# Mutating a minibinder against ATP synthase subunit epsilon

The target is F0F1 ATP synthase subunit epsilon from Aeriscardovia aeriphila.

Target sequence: MMTDDSVKASRKQFDLNLVASDHPVFTSPAKFVVIPDVAGSMGFLPGHEPVLTILGKGRVRIVDAEGNRHFFDVDGGFASFDENKLTVAVPHCSEELHAAHTSAGEQA

Starting binder: DLEVEVAQDGDRLRFRAEPVDDAHVRVTLERLRADDGTVLEEVDMPMALTPEVIAALRSLFRRLLRRGRVVRVRRN

Co-folded model of the target and the binder:
Amino acid sequence: MMTDDSVKASRKQFDLNLVASDHPVFTSPAKFVVIPDVAGSMGFLPGHEPVLTILGKGRVRIVDAEGNRHFFDVDGGFASFDENKLTVAVPHCSEELHAAHTSAGEQA
Amino acid sequence: DLEVEVAQDGDRLRFRAEPVDDAHVRVTLERLRADDGTVLEEVDMPMALTPEVIAALRSLFRRLLRRGRVVRVRRN
């Protein structure tokens, strides 16, 4: 009984782990993540099939389980999705905070 | 250092993790054309040896062994 509810709950989100040498690790439950695959953008949803891919230069876009958006600029790396967990490993990343401007660039 | 090569979907994937010093490892991941070994894509990056990086590399290693047909494993 309770096992069935646990399985259903795990399908509403997946675990994201973004690991970098020059940035504190970012760990969050997520609903949607887009990575800059070398062949184009690739998106991940809960329950995505296993994938291993090499990242190009671009932006990792994250919608966490609460609906908040996070953006990290990266210059290569890899991403591995398996068992409802996405691990992204990059040598360098920088978080592009929306808070450089509150609600879209009031000081731009 | 550790090297694993697996065959997957007509290509080969080669993963290598080489210690650089007490605090860093150099990670290389390559996608190779199966018929002649031409490197099609690669990443070559230093990573800090934090518990989180180690866990990510271990997860990648396990995944390669699960999904690919192992061609070679080498440990020095």
């Amino acid at each position: 009984m309770m096992t069935d509810d646990s399985v259903k709950a795990s399908r509403k989100q997946f675990d994201l782990n973004l690991v970098a040498s020059d940035h504190p690790v970012f760990t969050s439950p997520a609903k949607f993540v887009v990575i800059p695959d070398v062949a184009g953008s690739m998106g991940f949803l809960p329950g995505h099939e296993p994938v291993l891919t090499i990242l190009g230069k671009g932006r990792v876009r994250i919608v966490d389980a609460e609906g908040n958006r996070h953006f990290f600029d990266v210059d290569g790396g890899f991403a591995s999705f398996d068992e409802n967990k996405l691990t992204v490993a990059v040598p360098h990343c920088s978080e592009e905070l929306h808070a450089a401007h509150t609600s879209a660039g009031e000081q731009a | 250092d550790l090297e694993v090569e697996v065959a997957q979907d007509g290509d080969r994937l080669r993963f290598r993790a080489e210690p650089v010093d007490d605090a860093h490892v150099r990670v290389t991941l390559e996608r190779l054309r199966a018929d002649d070994g031409t490197v099609l894509e690669e990443v070559d990056m230093p990573m800090a040896l934090t518990p989180e990086v180690i866990a990510a590399l271990r997860s990648l290693f396990r995944r390669l062994l699960r999904r690919g047909r192992v061609v070679r494993v080498r440990r020095n």

All structures and effects described here come from a structure prediction model, not from measurement, and real binding may differ.

## Around the binder's fourth strand

What does P46F + M47V do to the starting binder, our initial template?

Prediction: Binding is expected to be far weaker. Binder Met47 rests against target Val90 and Pro91, while binder Pro46 only grazes the target. The mutant cannot be placed reliably. Valine may be too short to replace methionine, but either mutation could be responsible.

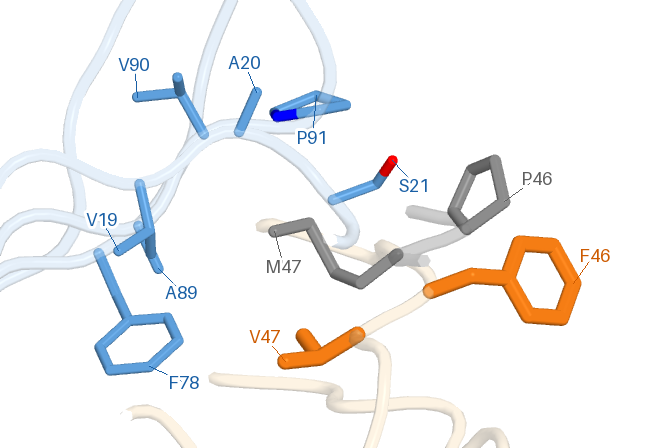
P46F + M47V near target Ser21, Val90 and Pro91, with old side chains gray, new ones orange and target residues blue. Here and below, any dashes link polar atoms that lie close in one sampled model; the text follows the consensus of the predictions, so the two can differ.

How does R31E + A48G fare?

Prediction: The predicted effect is strongly negative. Binder Ala48 touches target Ser21 and hydrogen-bonds to it through the backbone, whereas binder Arg31 skims target Ile54. No dependable arrangement emerges for the mutant. Flexible glycine may loosen the strand, though the charge reversal could also matter.

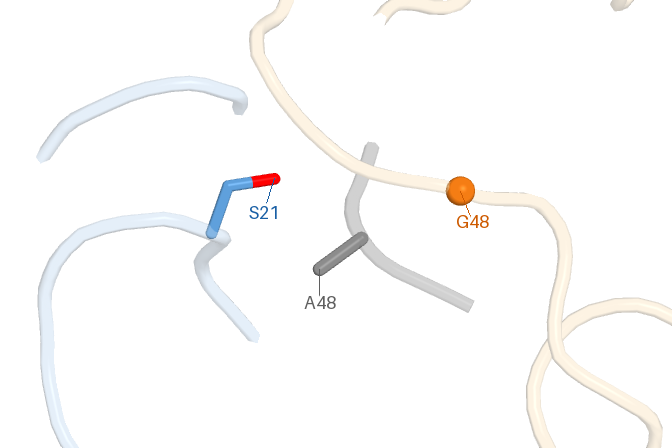
A48G beside target Ser21, with the mutant laid onto the template's pose.

What about A48R alone?

Prediction: It is predicted to diminish binding. Arginine loses alanine's hydrogen bond and only brushes target Ser21. A new contact between binder Leu13 and target Ile54 apparently does not compensate.

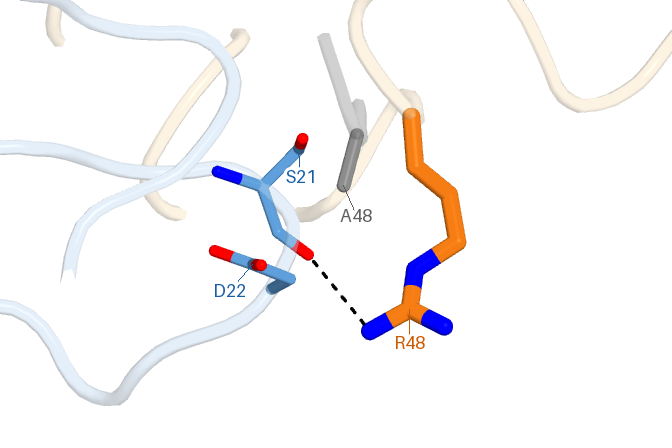
A48R with target Ser21 and Asp22.

What follows from V43E + P46A?

Prediction: Predicted binding is weaker. Binder Val43 sits against target Ile54 and Gly77, but glutamate hardly engages this patch, which may suit a nonpolar group better. Binder position 46 stays peripheral, while its neighbours lose packing against target Val90 and Ser21. The two mutations' effects cannot be separated.

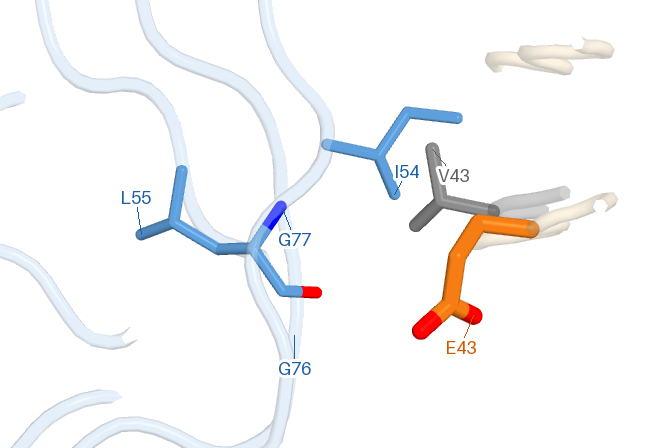
V43E near target Ile54, Gly76 and Gly77.

## Across the binder's sheet and helix

How does the template respond to L29I + L64E?

Prediction: The pair has a negative predicted effect. At position 29 in the binder's third strand, isoleucine keeps target Ile54 and Phe78 but loses Leu52. On the helix, glutamate gives up most of binder Leu64's contact with that same leucine. Poorer nonpolar coverage may be the cost, although binder Phe15 now reaches it.

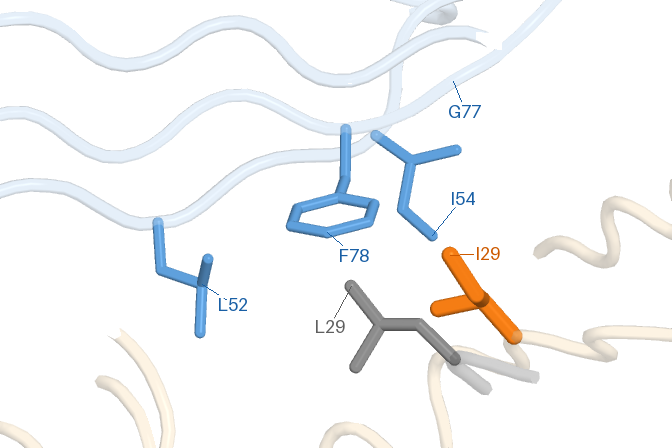
L29I among target Leu52, Ile54 and Phe78.

What happens with R31H + E41R?

Prediction: Modelled binding is weaker. Binder position 31 still grazes target Ile54, and binder position 41 still leans on target Val38, so the contacts do not explain the result.

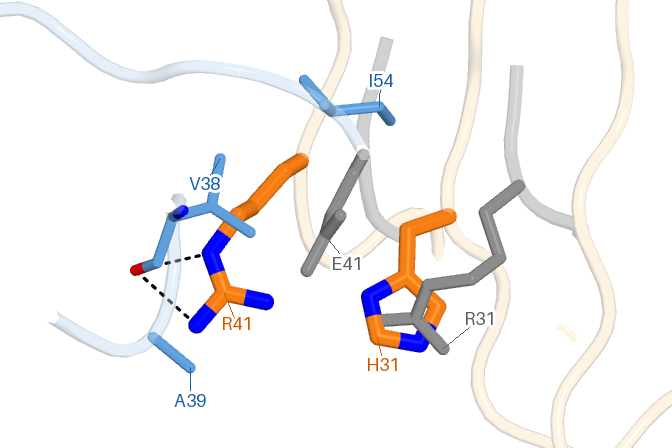
R31H + E41R near target Val38 and Ile54.

And V53Q + A56N, both on the helix?

Prediction: Together they are predicted to diminish binding. Glutamine loosens binder Val53's contact with target Val19, and binder position 56 trades faint contacts with target Val19 and Thr87 for faint ones with Asp82 and Lys85. The binder also shifts, perhaps because polar groups fit poorly beside target Val19.

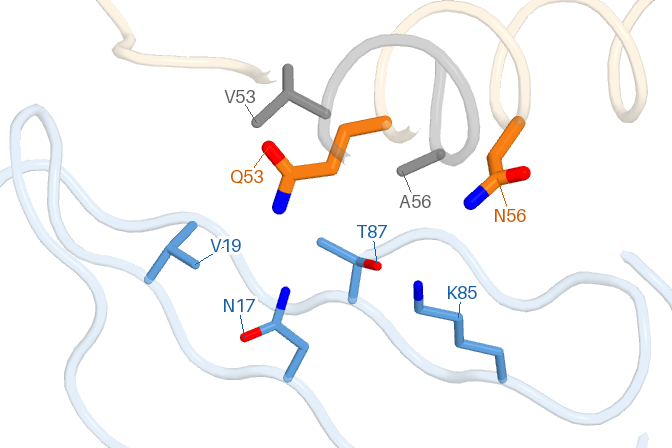
V53Q + A56N near target Val19, Lys85 and Thr87, with the old binder laid onto the new pose.

What does M45R do in the fourth strand?

Prediction: Predicted binding is much weaker. Binder Met45 lies against target Gly77, Phe78 and Pro91, and with arginine the binder's placement becomes uncertain. This nonpolar site probably cannot accommodate a charge.

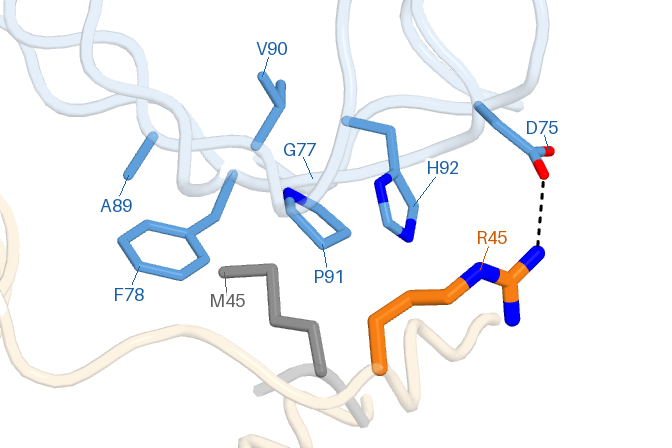
M45R amid target Gly77, Phe78 and Pro91.

## Around target Leu52, Ser21 and Phe78

What comes of Q8Y + R63F?

Prediction: The predicted effect is positive, and this mutant becomes the template. In the binder's first strand, Gln8 has no steady partner, but tyrosine hydrogen-bonds to the backbone of target Leu52. On the helix, Phe63 gives up arginine's salt bridge to target Asp82 and spreads over target Pro50, Val51, Leu52, Ser80 and Asp82. Either ring, or both, may supply the gain.

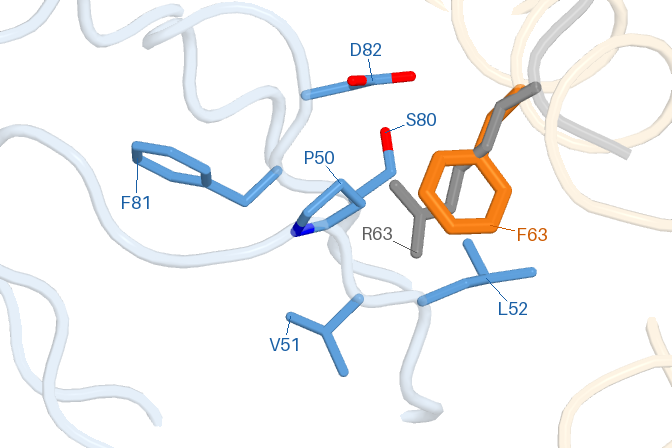
R63F against target Pro50, Val51, Leu52, Ser80 and Asp82.

How does A48R behave on this template?

Prediction: Here it is predicted to boost binding, and it is carried forward. Binder Ala48 now only skims target Ser21, whereas arginine makes a backbone-to-backbone hydrogen bond with it and lies against target Asp22. Earlier, alanine had a hydrogen bond to lose, which may explain the opposite outcomes.

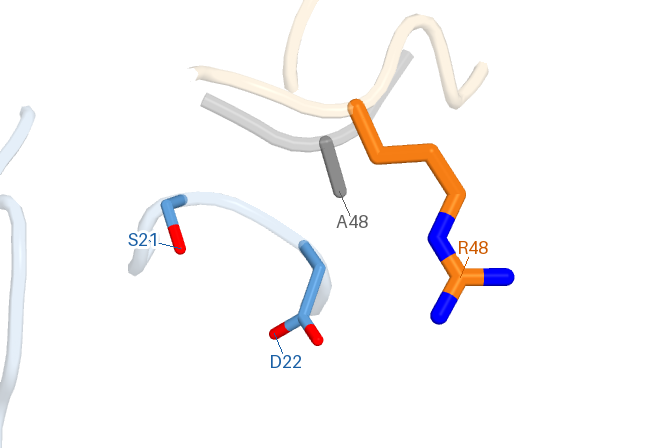
A48R beside target Ser21 and Asp22.

What is the effect of L60Y on the helix?

Prediction: Computed binding is far weaker. Tyrosine keeps binder Leu60's contacts with target Leu52 and Phe78, reaches further, and hydrogen-bonds to the backbone of target Phe78, Thr87 and Ala89. However, binder Arg48 loses its bond to target Ser21. The bulky ring may gain local contacts at the expense of the overall fit.

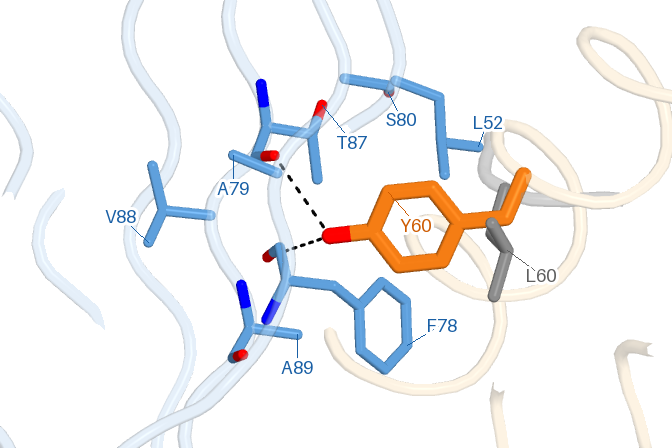
L60Y among target Leu52, Phe78, Thr87 and Ala89.

Where does L57F + F63I lead?

Prediction: This helix pair is predicted to diminish binding sharply. Binder Phe57 meets target Phe78 more fully than leucine does, but binder Ile63 misses target Pro50, and binder Arg67 loses its salt bridge to target Asp82. Crowding at 57 or reduced coverage at 63 could be responsible.

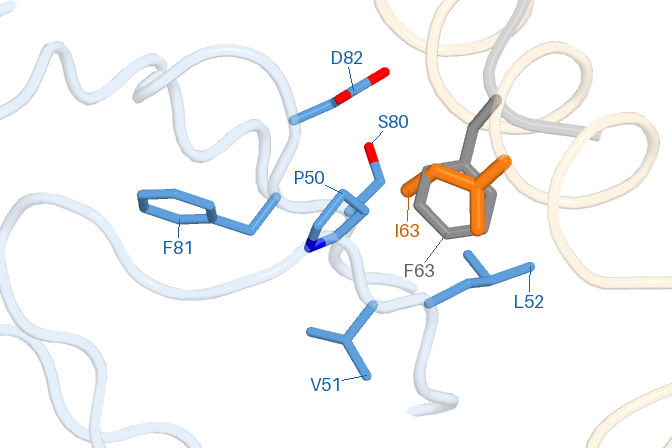
F63I with target Pro50, Leu52 and Asp82.

## The binder's fourth strand and nearby helix

How does E42Q + V53L compare with the template?

Prediction: Its predicted effect is negative. Binder position 42 remains at the fringe of target Ile54, while binder position 53 moves its light touch from target Ala20 and Ser21 to Val19. Binder Arg48 loses its hold on target Ser21 and Asp22, a possible cause.

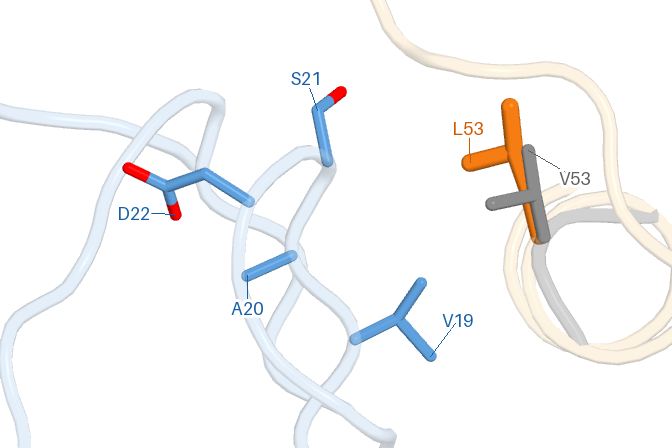
V53L near target Val19, Ala20 and Ser21.

What does E41A + P46E change?

Prediction: Predicted binding is stronger, making this the new template. Binder Ala41 keeps glutamate's contacts with target Val38 and Ile54 without putting a negative charge near target Asp37. Binder position 46 still just brushes target Ser21. Relief of repulsion is plausible, though neither mutation is tested alone.

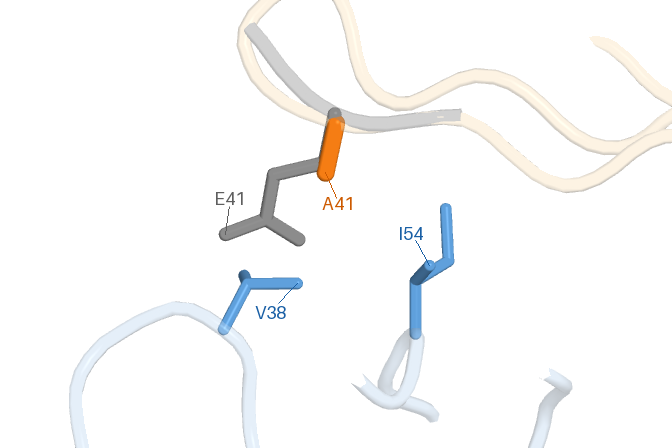
E41A beside target Val38 and Ile54.

Does R48K make a difference?

Prediction: Predicted binding is essentially unchanged, and the template keeps arginine. Lysine preserves both the backbone bond to target Ser21 and the contact with target Asp22, suggesting that either long, positive side chain serves.

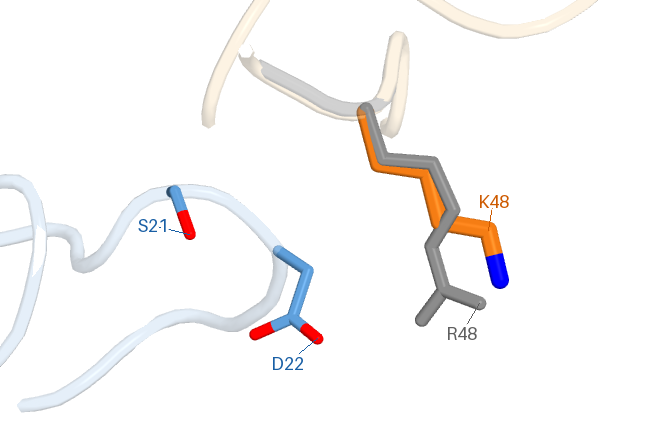
R48K with target Ser21 and Asp22.

What results from M45Y + L57E?

Prediction: The predicted effect is strongly negative. Binder Met45 spans target Phe78, Val90 and Pro91, but tyrosine retains only Pro91. Glutamate also loses binder Leu57's slight contact with target Phe78. A rigid ring, a charge near this nonpolar patch, or both may be at fault.

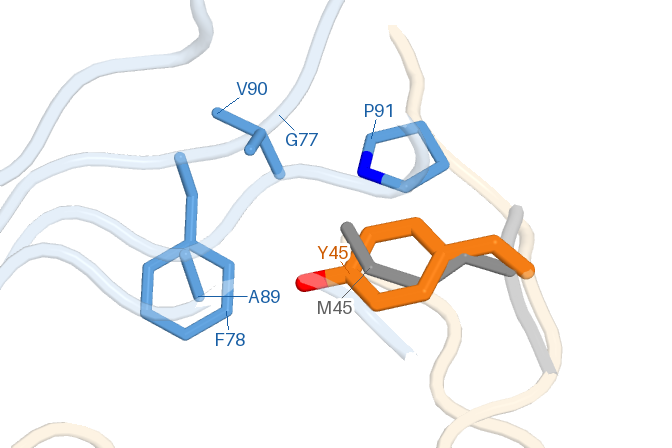
M45Y near target Phe78, Val90 and Pro91.

## The whole interface

The best design carries Q8Y + E41A + P46E + A48R + R63F. Its predicted binding is far stronger than the starting binder's, and its interface is modelled with confidence.

Final binder: DLEVEVAYDGDRLRFRAEPVDDAHVRVTLERLRADDGTVLAEVDMEMRLTPEVIAALRSLFRFLLRRGRVVRVRRN

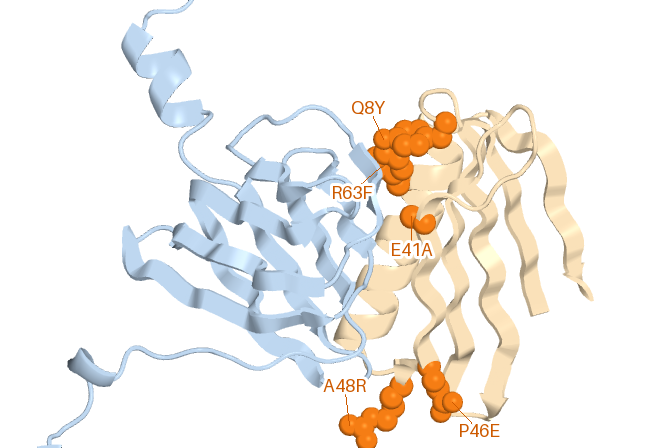
The final complex, with the target pale blue, the binder pale orange and side chains that differ from the start as orange spheres.

The predictions favor nonpolar coverage of target Leu52, Ile54, Phe78, Val90 and Pro91, supplied by binder Leu29, Met45 and Leu60. Valines at binder positions 43 and 53 flank this core. They also favor the aromatic pair of binder Tyr8 and Phe63 around target Leu52.

At the edges, the preferred design has a small, uncharged binder residue at 41, near target Asp37. With the aromatic pair present, arginine or lysine suits binder position 48, beside target Asp22 and with its backbone bonded to target Ser21. Binder Arg66 and Arg67 form salt bridges to the target's Asp82 and Glu83 patch, though neither is tested by mutation.

The predictions argue against arginine at binder position 45 and tyrosine at 60, despite the latter's extra hydrogen bonds. Less certainly, since the evidence comes from paired mutations, they discourage shortening binder Met47, removing the ring at 63, or placing polar side chains at 43, 53, 57 and 64.